A single phenylalanine stands out among the aliphatic and polar side chains on one helical face of RelE, a bacterial translation repressor and the target of this antibody Fv. All structures and effects described here come from computation, and none has been measured at the bench.

RelE sequence: MSYTVVLTNPAKKQIRKLPRSVQEQIIFMLEGLSEDPRPYHSTKLVGHQTAWRIKVGQYRVIYDIFDAELVVSVVRAAHRREVYR

Starting Fv: VH: EVQLQESGPGLAKPSQTLSLTCSVTGSSITIDRWNWIRKFPGNKLEYMGYISDSGRTYYNPSLKSQISITRDTSKNHYYLQLNSVTTEDTATYYCARRGGGRVTIDVWGTGTTVTVSS VL: DIVLTQSPASLPVSLGQRATISCRASKSLEYYGFYPLHWYQQKPGQPPKPLIYLASILASGVPARFSGSGSGTDFTLNIHPVEEEDAATYYCQHRFNGDTTFGGGTKLEIK

Structure prediction before any mutation:
Amino acid sequence: MSYTVVLTNPAKKQIRKLPRSVQEQIIFMLEGLSEDPRPYHSTKLVGHQTAWRIKVGQYRVIYDIFDAELVVSVVRAAHRREVYR
Amino acid sequence: EVQLQESGPGLAKPSQTLSLTCSVTGSSITIDRWNWIRKFPGNKLEYMGYISDSGRTYYNPSLKSQISITRDTSKNHYYLQLNSVTTEDTATYYCARRGGGRVTIDVWGTGTTVTVSS
Amino acid sequence: DIVLTQSPASLPVSLGQRATISCRASKSLEYYGFYPLHWYQQKPGQPPKPLIYLASILASGVPARFSGSGSGTDFTLNIHPVEEEDAATYYCQHRFNGDTTFGGGTKLEIK
């Protein structure tokens, strides 16, 4: 079962500002989410019904999983100091 | 340093099963993705498939009825089998790694040439 | 399934000049503002090596005379100035969602 991975406009803009090596790692990780939206190193965010997080070095990628629609929506990507603002 | 080395028969006859070995040093094959790619006479590349860190496989649909990729984690080897070969399977075969976090196939073996002829 | 068509198939070029290699995809490779289209260089007697990833980002250790550009279906690898060591075959490659394909290759020859 394959998920469609989409990026919100804010997430696209945030990713484009990151160091290029981090952009590569995020694209690699996004490909994996279409096959498995809950990989071993992902973390469900407490207090959220659909929100999950993956760490990429010092950076965090926040996404929502909608299992009924088979959609993963990437909503935020930022340095760990900024991602929860 | 990660190194990959292909080995195989050099020569195969039509209708035989081609079996190739990739010997991997400098990294465990239980991490990353491990690919097979071939280059035909005339320099065209064809992606054949991979075996993943967990042992799951992907095969190019054009080869799906012929191809099998397996591994032996204790030897740190992975393998290509290609059934019912024809002269059109004459190529240089590469094993290659896609490293974790990479979008390219970043480390390649030196290649082994297999000629399929009567 | 995506087909990548490279042109030209053979590209003779003089030292110091610009080489321009095209890769055209059968449909848009756009993935939310990114293009997972990559370039490889294969020198004679050597395996391929990554040159450019995500259309425009140089792989580690690749000289600045290499550059990549493009969007949608049309992508370009540029080499300027061409040096003798650049004699090689260049391949574009697309990979996303398990769909992996290479272009037909462009052989760069120094004349």
């Amino acid at each position: 079962m394959s998920y469609t991975v989409v990026l919100t406009n804010p997430a696209k803009k945030q990713i484009r500002k990151l160091p290029r090596s981090v952009q590569e790692q995020i694209i690699f990780m996004l490909e994996g989410l279409s096959e498995d939206p809950r990989p071993y190193h992902s973390t469900k965010l407490v207090g959220h019904q659909t929100a999950w997080r993956i760490k990429v070095g010092q950076y965090r990628v926040i996404y929502d999983i909608f299992d009924a629609e088979l959609v993963v929506s990437v909503v935020r990507a930022a340095h760990r100091r900024e991602v929860y603002r | 340093e990660v190194q990959l080395q292909e080995s195989g028969p050099g020569l195969a006859k039509p209708s035989q099963t081609l079996s190739l070995t990739c010997s991997v040093t400098g990294s465990s094959i239980t991490i990353d993705r491990w690919n097979w790619i071939r280059k035909f006479p005339g320099n065209k590349l064809e992606y054949m498939g991979y075996i993943s860190d967990s042992g799951r496989t992907y095969y190019n649909p054009s080869l799906k009825s012929q191809i099998s990729i397996t591994r032996d984690t204790s030897k740190n080897h992975y393998y290509l089998q290609l059934n019912s070969v024809t002269t059109e399977d004459t190529a240089t075969y590469y094993c290659a790694r896609r490293g974790g976090g990479r979008v390219t196939i970043d480390v390649w073996g030196t290649g082994t040439t297999v000629t399929v002829s009567s | 399934d995506i087909v990548l068509t490279q042109s030209p198939a053979s590209l003779p070029v003089s030292l110091g000049q610009r080489a321009t290699i095209s890769c055209r995809a059968s449909k848009s490779l756009e993935y939310y503002g990114f293009y997972p289209l990559h370039w490889y260089q294969q020198k004679p007697g050597q395996p391929p090596k990554p040159l450019i990833y995500l259309a425009s980002i140089l792989a580690s250790g690749v000289p600045a005379r290499f550059s990549g550009s493009g969007s949608g279906t049309d992508f370009t690898l540029n080499i300027h100035p061409v040096e003798e060591e650049d004699a090689a075959t260049y391949y574009c490659q697309h990979r996303f969602n398990g769909d992996t394909t290479f272009g037909g290759g462009t052989k760069l020859e120094i004349k």

HC and LC mark the antibody's heavy and light chains, each numbered sequentially. Every candidate is compared with the parent, the best design so far. The starting Fv has no reliable pose, so its residues have no known contacts.

What does HC Arg98→Leu do in CDR-H3? It brings a predicted loss. The complex remains unresolved, so swapping this charge for an aliphatic side chain is not enough to place the antibody.

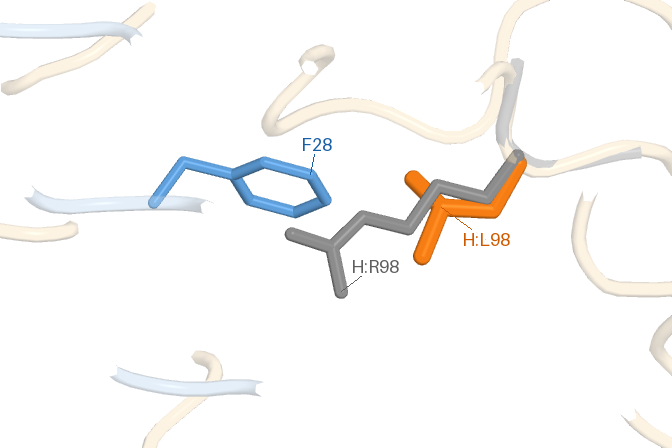
HC Arg98→Leu is shown with RelE's Phe28, with the old side chain gray, the new one orange and target residues blue. Here and below, any dashes link polar atoms that lie close in one sampled model; a bond that most other predictions lack is treated as absent in the text.

What about HC Arg98→Lys, with LC Tyr32→Arg and LC Gly33→Arg in CDR-L1? This candidate underperforms in silico. It adds positive charge, but has no dependable pose to show whether that matters.

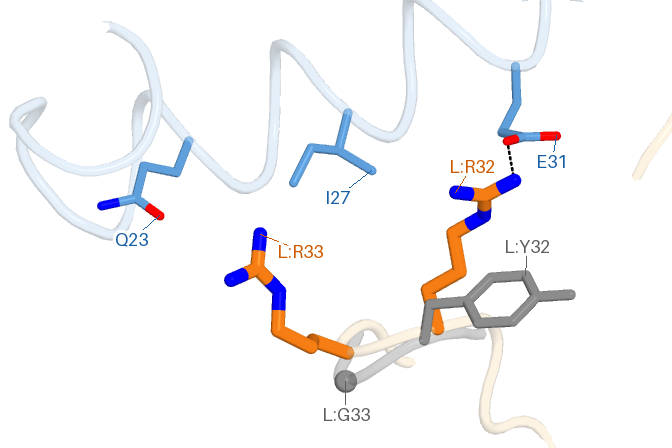
LC Tyr32→Arg and Gly33→Arg are shown with RelE's Gln23, Ile27 and Glu31.

How does HC Arg98→Leu fare alongside LC Tyr32→Glu and LC Phe34→Leu? The result is a predicted loss. CDR-L1 gives up aromatic surface, though the uncertain binding mode leaves the cause open.

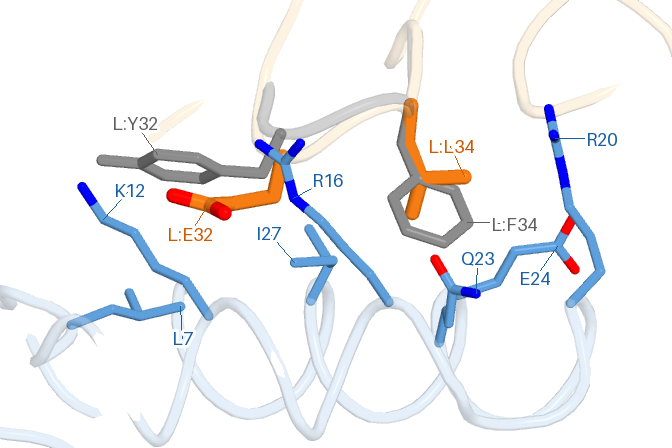
LC Tyr32→Glu and Phe34→Leu are shown with RelE residues including Leu7, Arg16 and Ile27.

What follows from LC Arg95→Ile in CDR-L3? It underperforms in silico. Isoleucine cannot form salt bridges as arginine can, but there is no trustworthy interface to inspect.

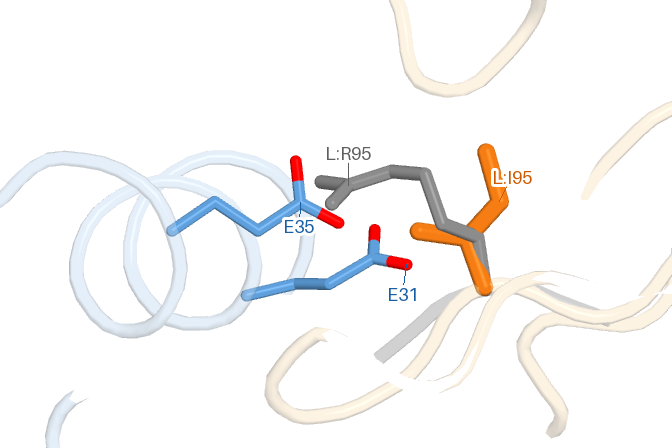
LC Arg95→Ile is shown with RelE's Glu31 and Glu35.

What if HC Gly99→Ser joins LC Phe96→Tyr and LC Asn97→Tyr? A predicted loss follows. The hydroxyl groups added to the CDR3 loops leave the docking unsettled.

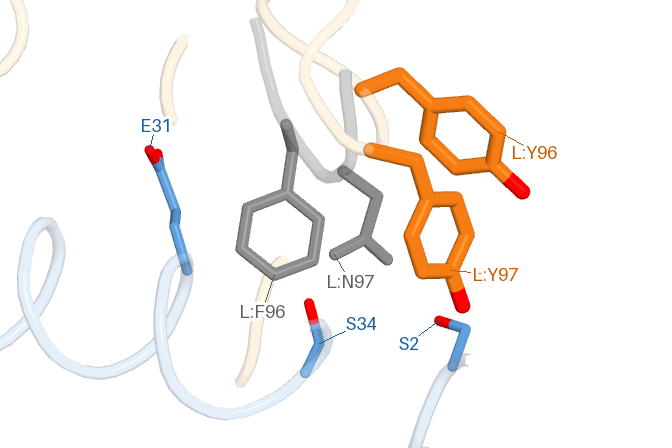
LC Phe96→Tyr and Asn97→Tyr are shown with RelE's Ser2, Glu31 and Ser34.

How does LC Gly33→Asp compare with the parent? It underperforms in silico, again without a credible pose. Aspartate adds charge and restricts the backbone, and either could be responsible.

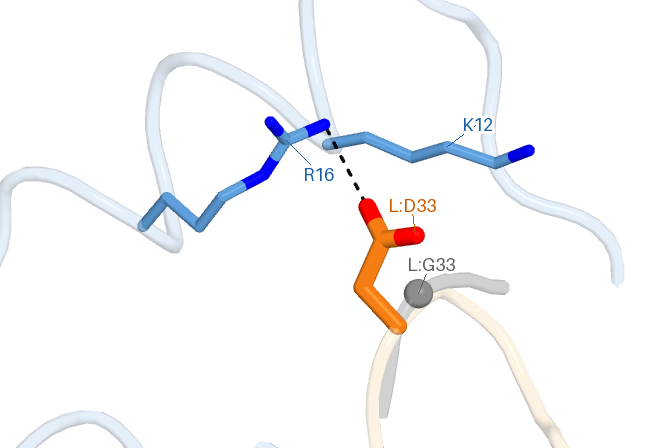
LC Gly33→Asp is shown with RelE's Lys12 and Arg16.

What comes of HC Arg98→Lys, HC Arg102→Lys and LC Phe34→Gly? Together they give a predicted loss. The charges are kept and a ring is removed, but the complex is too uncertain to single out any mutation.

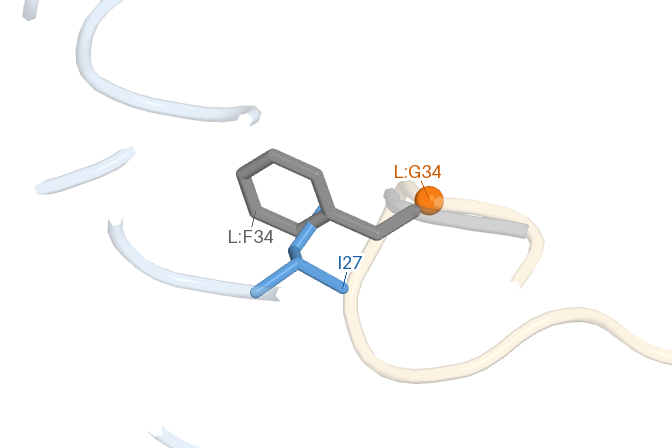
LC Phe34→Gly is shown with RelE's Ile27.

What does HC Arg98→Tyr do? It yields a large predicted gain and becomes the parent. A well-defined pose appears, with HC Tyr98 resting against RelE's Phe28. Since leucine did not achieve this, a broad aromatic ring probably suits that phenylalanine better than hydrophobicity alone.

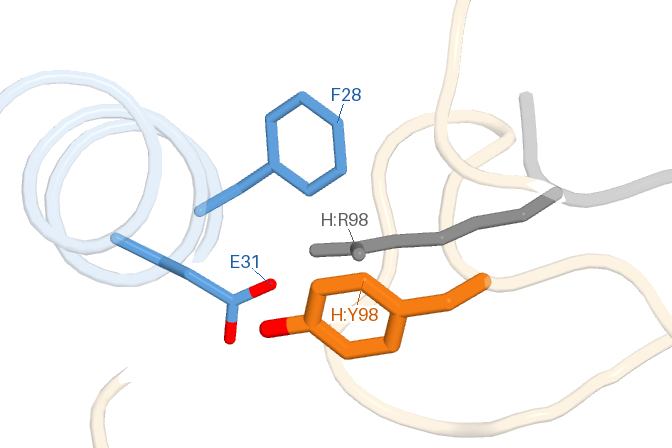
HC Arg98→Tyr is shown with RelE's Phe28 and Glu31.

LC Tyr32 lies against RelE's Val5, Leu7 and Leu30, so what is the effect of Tyr32→Phe? The predicted loss is large. Phenylalanine keeps the same partners, and HC Tyr98 gains a hydrogen bond to the target's Glu31. However, HC Arg33 no longer leans on Glu31, and HC Arg56 loses its hydrogen bond to the backbone of RelE's Glu35. The cost may lie in those heavy-chain changes, since the local contacts do not explain it.

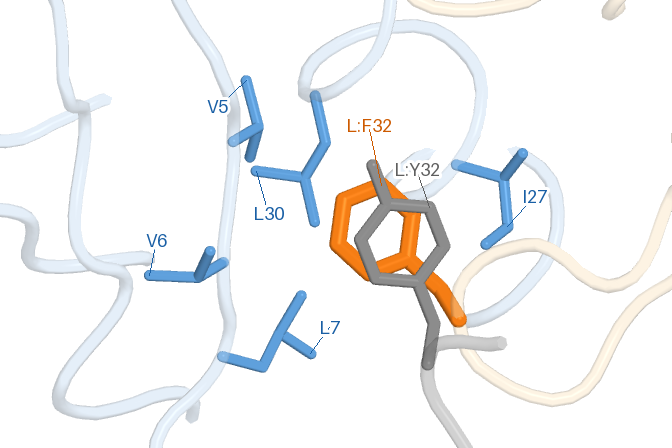
LC Tyr32→Phe is shown with RelE's Val5, Leu7, Ile27 and Leu30.

What happens with HC Gly100→Ser, at a CDR-H3 position that makes no lasting contact with RelE? The candidate underperforms badly in silico, and the pose becomes unreliable. Glycine may permit a loop shape or a close approach that a side chain disrupts.

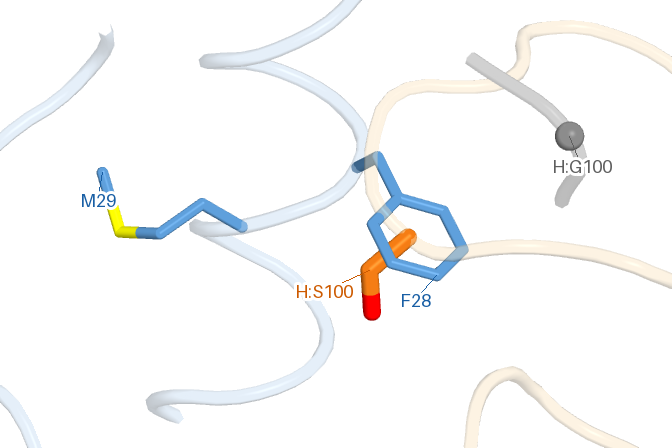
HC Gly100→Ser is shown with RelE's Phe28 and Met29.

The backbone of LC Gly98 hydrogen-bonds to RelE's Glu31, so how does Gly98→Lys fare? It produces a predicted loss. Lysine bonds to the target's Ser2, but the backbone bond to Glu31 disappears, apparently a poor exchange in this setting.

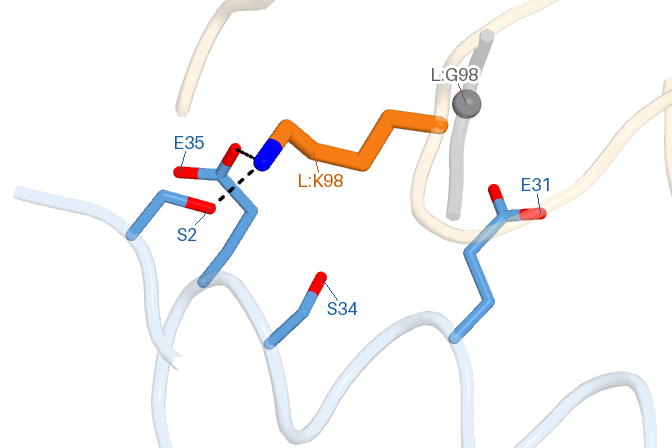
LC Gly98→Lys is shown with RelE's Ser2, Glu31, Ser34 and Glu35.

What if HC Tyr98→Leu, LC Tyr32→Phe and LC Gly98→Gln are combined? The old residues respectively touch RelE's Phe28, cover its patch around Leu7 and bond to its Glu31. A large predicted loss results, and the complex loses definition. Removing HC Tyr98 is a plausible cause, but LC Tyr32→Phe was also costly alone.

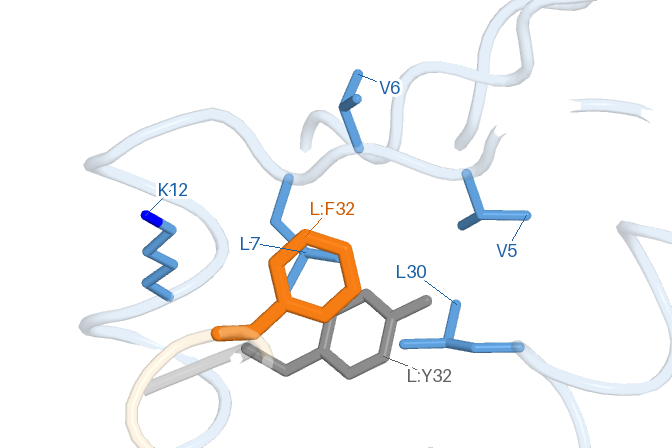
LC Tyr32→Phe is shown with RelE's Val5, Leu7, Lys12 and Leu30.

How do HC Tyr98→Arg, LC Gly33→Arg and the framework mutation LC Tyr53→Leu work together? In the parent these positions contact RelE's Phe28, Arg16 and Glu24, the latter two through hydrogen bonds. The candidate underperforms by a wide margin in silico, with no secure pose. That fits the importance of HC Tyr98, although the other mutations may contribute.

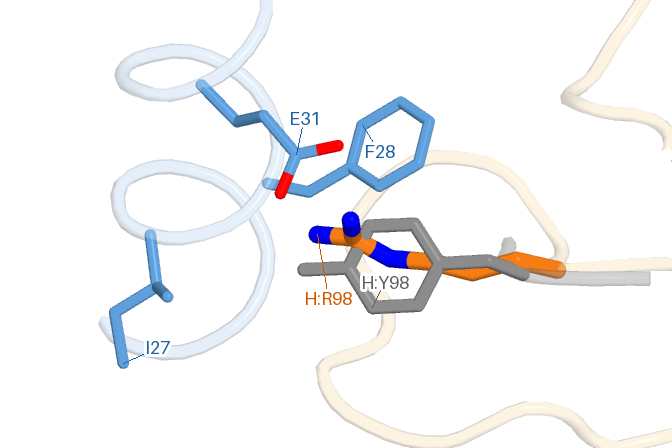
HC Tyr98→Arg is shown with RelE's Ile27, Phe28 and Glu31.

What about LC Tyr32→Phe, Asn97→Ile and Gly98→Lys? Tyr32 covers the patch around RelE's Leu7, Gly98 bonds to its Glu31, and Asn97 only grazes its Val5, Leu30, Glu31 and Ser34. This candidate outperforms the parent in silico and replaces it.

LC Ile97 now packs against the target's Val5, Leu30 and Glu31, while LC Phe32 moves to Leu7, Lys12, Ile15 and Ile27. LC Lys98 keeps the backbone bond to Glu31 and also bonds to Ser2 and Ser34. Elsewhere, LC Leu54 meets RelE's Arg20 and LC Phe96 meets its Ile27, while HC Arg102 and LC Tyr53 lose polar links to its Glu24. Phe32 and Lys98 each underperformed alone, so isoleucine filling a hydrophobic spot may change their setting, but it is never tested separately.

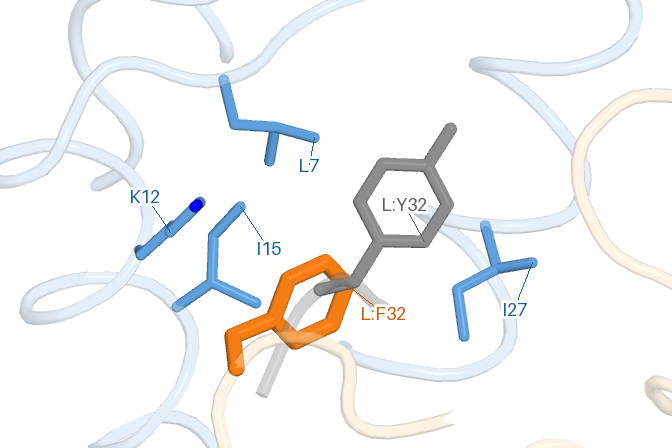
LC Tyr32→Phe is shown with RelE's Leu7, Lys12, Ile15 and Ile27.

What results from HC Ile29→Val, LC Pro36→Met and LC Ile57→Asn? Only Ile57, in CDR-L2, consistently touches RelE, at Arg20. The set gives a predicted gain and becomes the parent.

LC Asn57 keeps that contact and adds a hydrogen bond, as suits an amide beside arginine. LC Met36 reaches the target's Ile27, while HC Val29 stays off the interface. The pose shifts: HC Tyr98 bonds to Glu31, HC Val103 meets Phe28 and LC Phe32 regains Val5, while HC Arg33 loses its packing on Phe28 and Glu31 and its salt bridge to the latter. The new light-chain contacts probably help, though the credit cannot be divided.

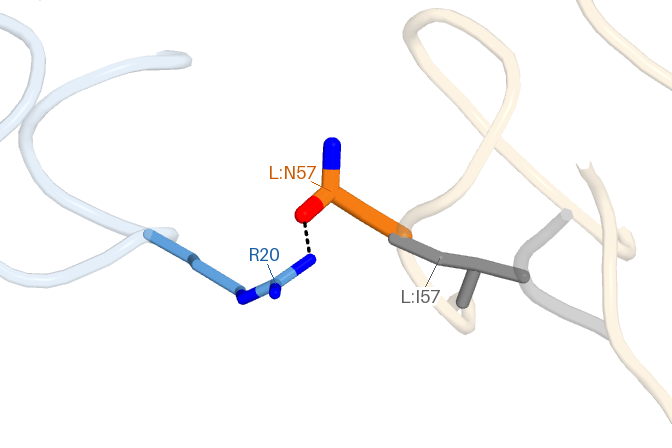
LC Ile57→Asn is shown with RelE's Arg20.

What do HC Gly99→Ala, Gly100→Ser and Ile105→Pro do? The glycines brush RelE's Phe28, and Ile105 has no stable contact. The outcome is a large predicted loss. HC Ser100 and Arg33 now press on Phe28, but HC Tyr98 and Val103 leave it, and Tyr98 loses its bond to Glu31. A bulkier, stiffer loop seems to displace better contacts.

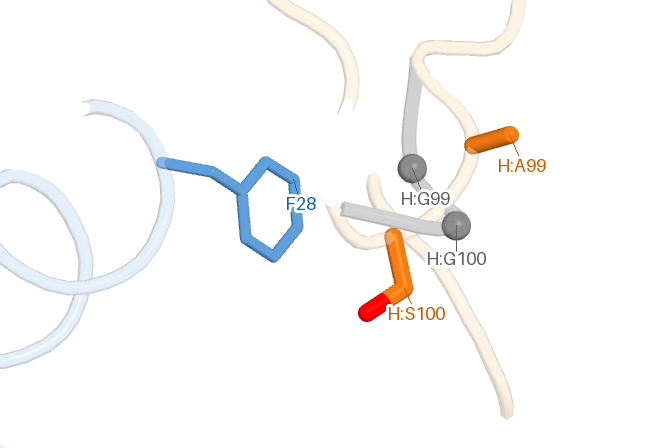
HC Gly99→Ala and Gly100→Ser are shown with RelE's Phe28.

How does HC Gly100→Val fare with LC Tyr53→Phe and LC Ser56→Gly? The old residues respectively skim RelE's Phe28, rest on its Glu24 and graze its Arg20. The candidate underperforms markedly in silico. LC Phe53 stays on Glu24, LC Gly56 loses touch, and LC Leu54 gains Ile27. HC Val100 packs against Phe28, but HC Val103 leaves it, and both HC Tyr98 and LC Phe96 lose interactions with Glu31. Crowding at HC position 100 is again a likely contributor.

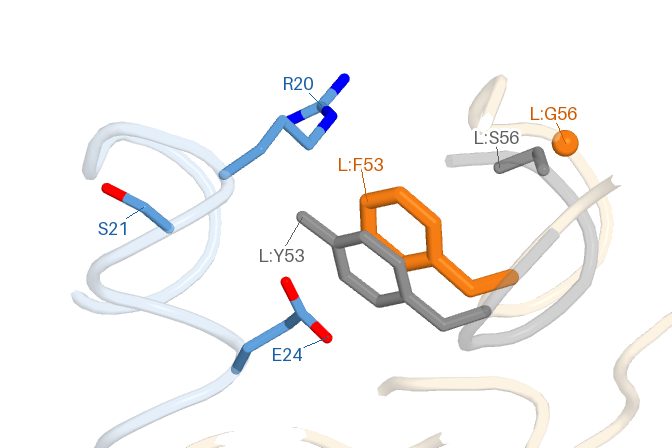
LC Tyr53→Phe and Ser56→Gly are shown with RelE's Arg20, Ser21 and Glu24.

What follows from HC Gly101→Pro, HC Val103→Tyr and LC Phe96→His? Gly101 lightly touches RelE's Glu24, Gln25 and Phe28. Val103 packs against Glu24, Ile27 and Phe28 with a backbone bond to Glu24, and Phe96 lies on Glu31. The combination brings a large predicted loss.

In a shifted pose, HC Tyr103 retains only Phe28, HC Pro101 just reaches Gln25, and LC His96 makes a backbone bond to Glu31. HC Tyr98 leaves Phe28, LC Phe34 trades Ile15 for Glu24, and LC Asn57 loses its bond to Arg20. HC Asp53 also approaches the like-charged Asp36 of RelE. Tyrosine may be too large for valine's niche, though any of the mutations could drive the shift.

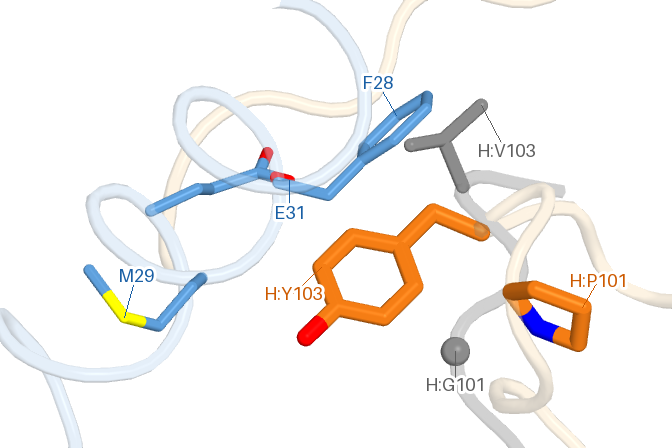
HC Gly101→Pro and Val103→Tyr are shown with RelE's Phe28, Met29 and Glu31.

The best design carries HC Ile29→Val and Arg98→Tyr, plus LC Tyr32→Phe, Pro36→Met, Ile57→Asn, Asn97→Ile and Gly98→Lys. It has a confidently modelled interface and far outperforms the starting Fv in silico.

Its sequence: VH: EVQLQESGPGLAKPSQTLSLTCSVTGSSVTIDRWNWIRKFPGNKLEYMGYISDSGRTYYNPSLKSQISITRDTSKNHYYLQLNSVTTEDTATYYCARYGGGRVTIDVWGTGTTVTVSS VL: DIVLTQSPASLPVSLGQRATISCRASKSLEYFGFYMLHWYQQKPGQPPKPLIYLASNLASGVPARFSGSGSGTDFTLNIHPVEEEDAATYYCQHRFIKDTTFGGGTKLEIK

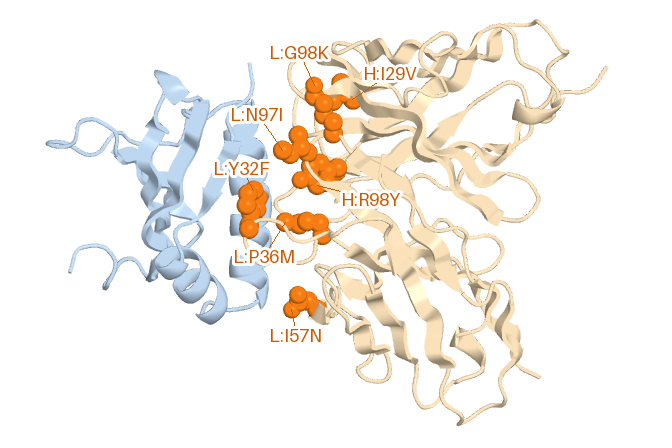
The whole complex is shown with RelE pale blue, the Fv pale orange and the mutated side chains as orange spheres.

The predictions favor an aromatic ring at HC 98 against RelE's Phe28, with compact HC Val103 beside it. They also favor hydrophobic cover for the target's Val5, Leu7, Ile15, Ile27 and Leu30, shared among LC Phe32, Phe34 and Met36.

RelE's charged residues take polar partners in the model. Glu31 forms a salt bridge with LC Arg95 and hydrogen bonds with HC Tyr98 and the LC Ile97 backbone. Glu24 pairs with HC Arg102 and the HC Val103 backbone, with LC Tyr53 packed alongside. Arg20 bonds to LC Asn57, and Arg16 to the LC Gly33 backbone.

The predictions disfavor leucine or a basic residue at HC 98, serine or valine in place of HC Gly100, and combinations that enlarge or stiffen the surrounding loop. They support LC Phe32 and Lys98 only as a set with Ile97.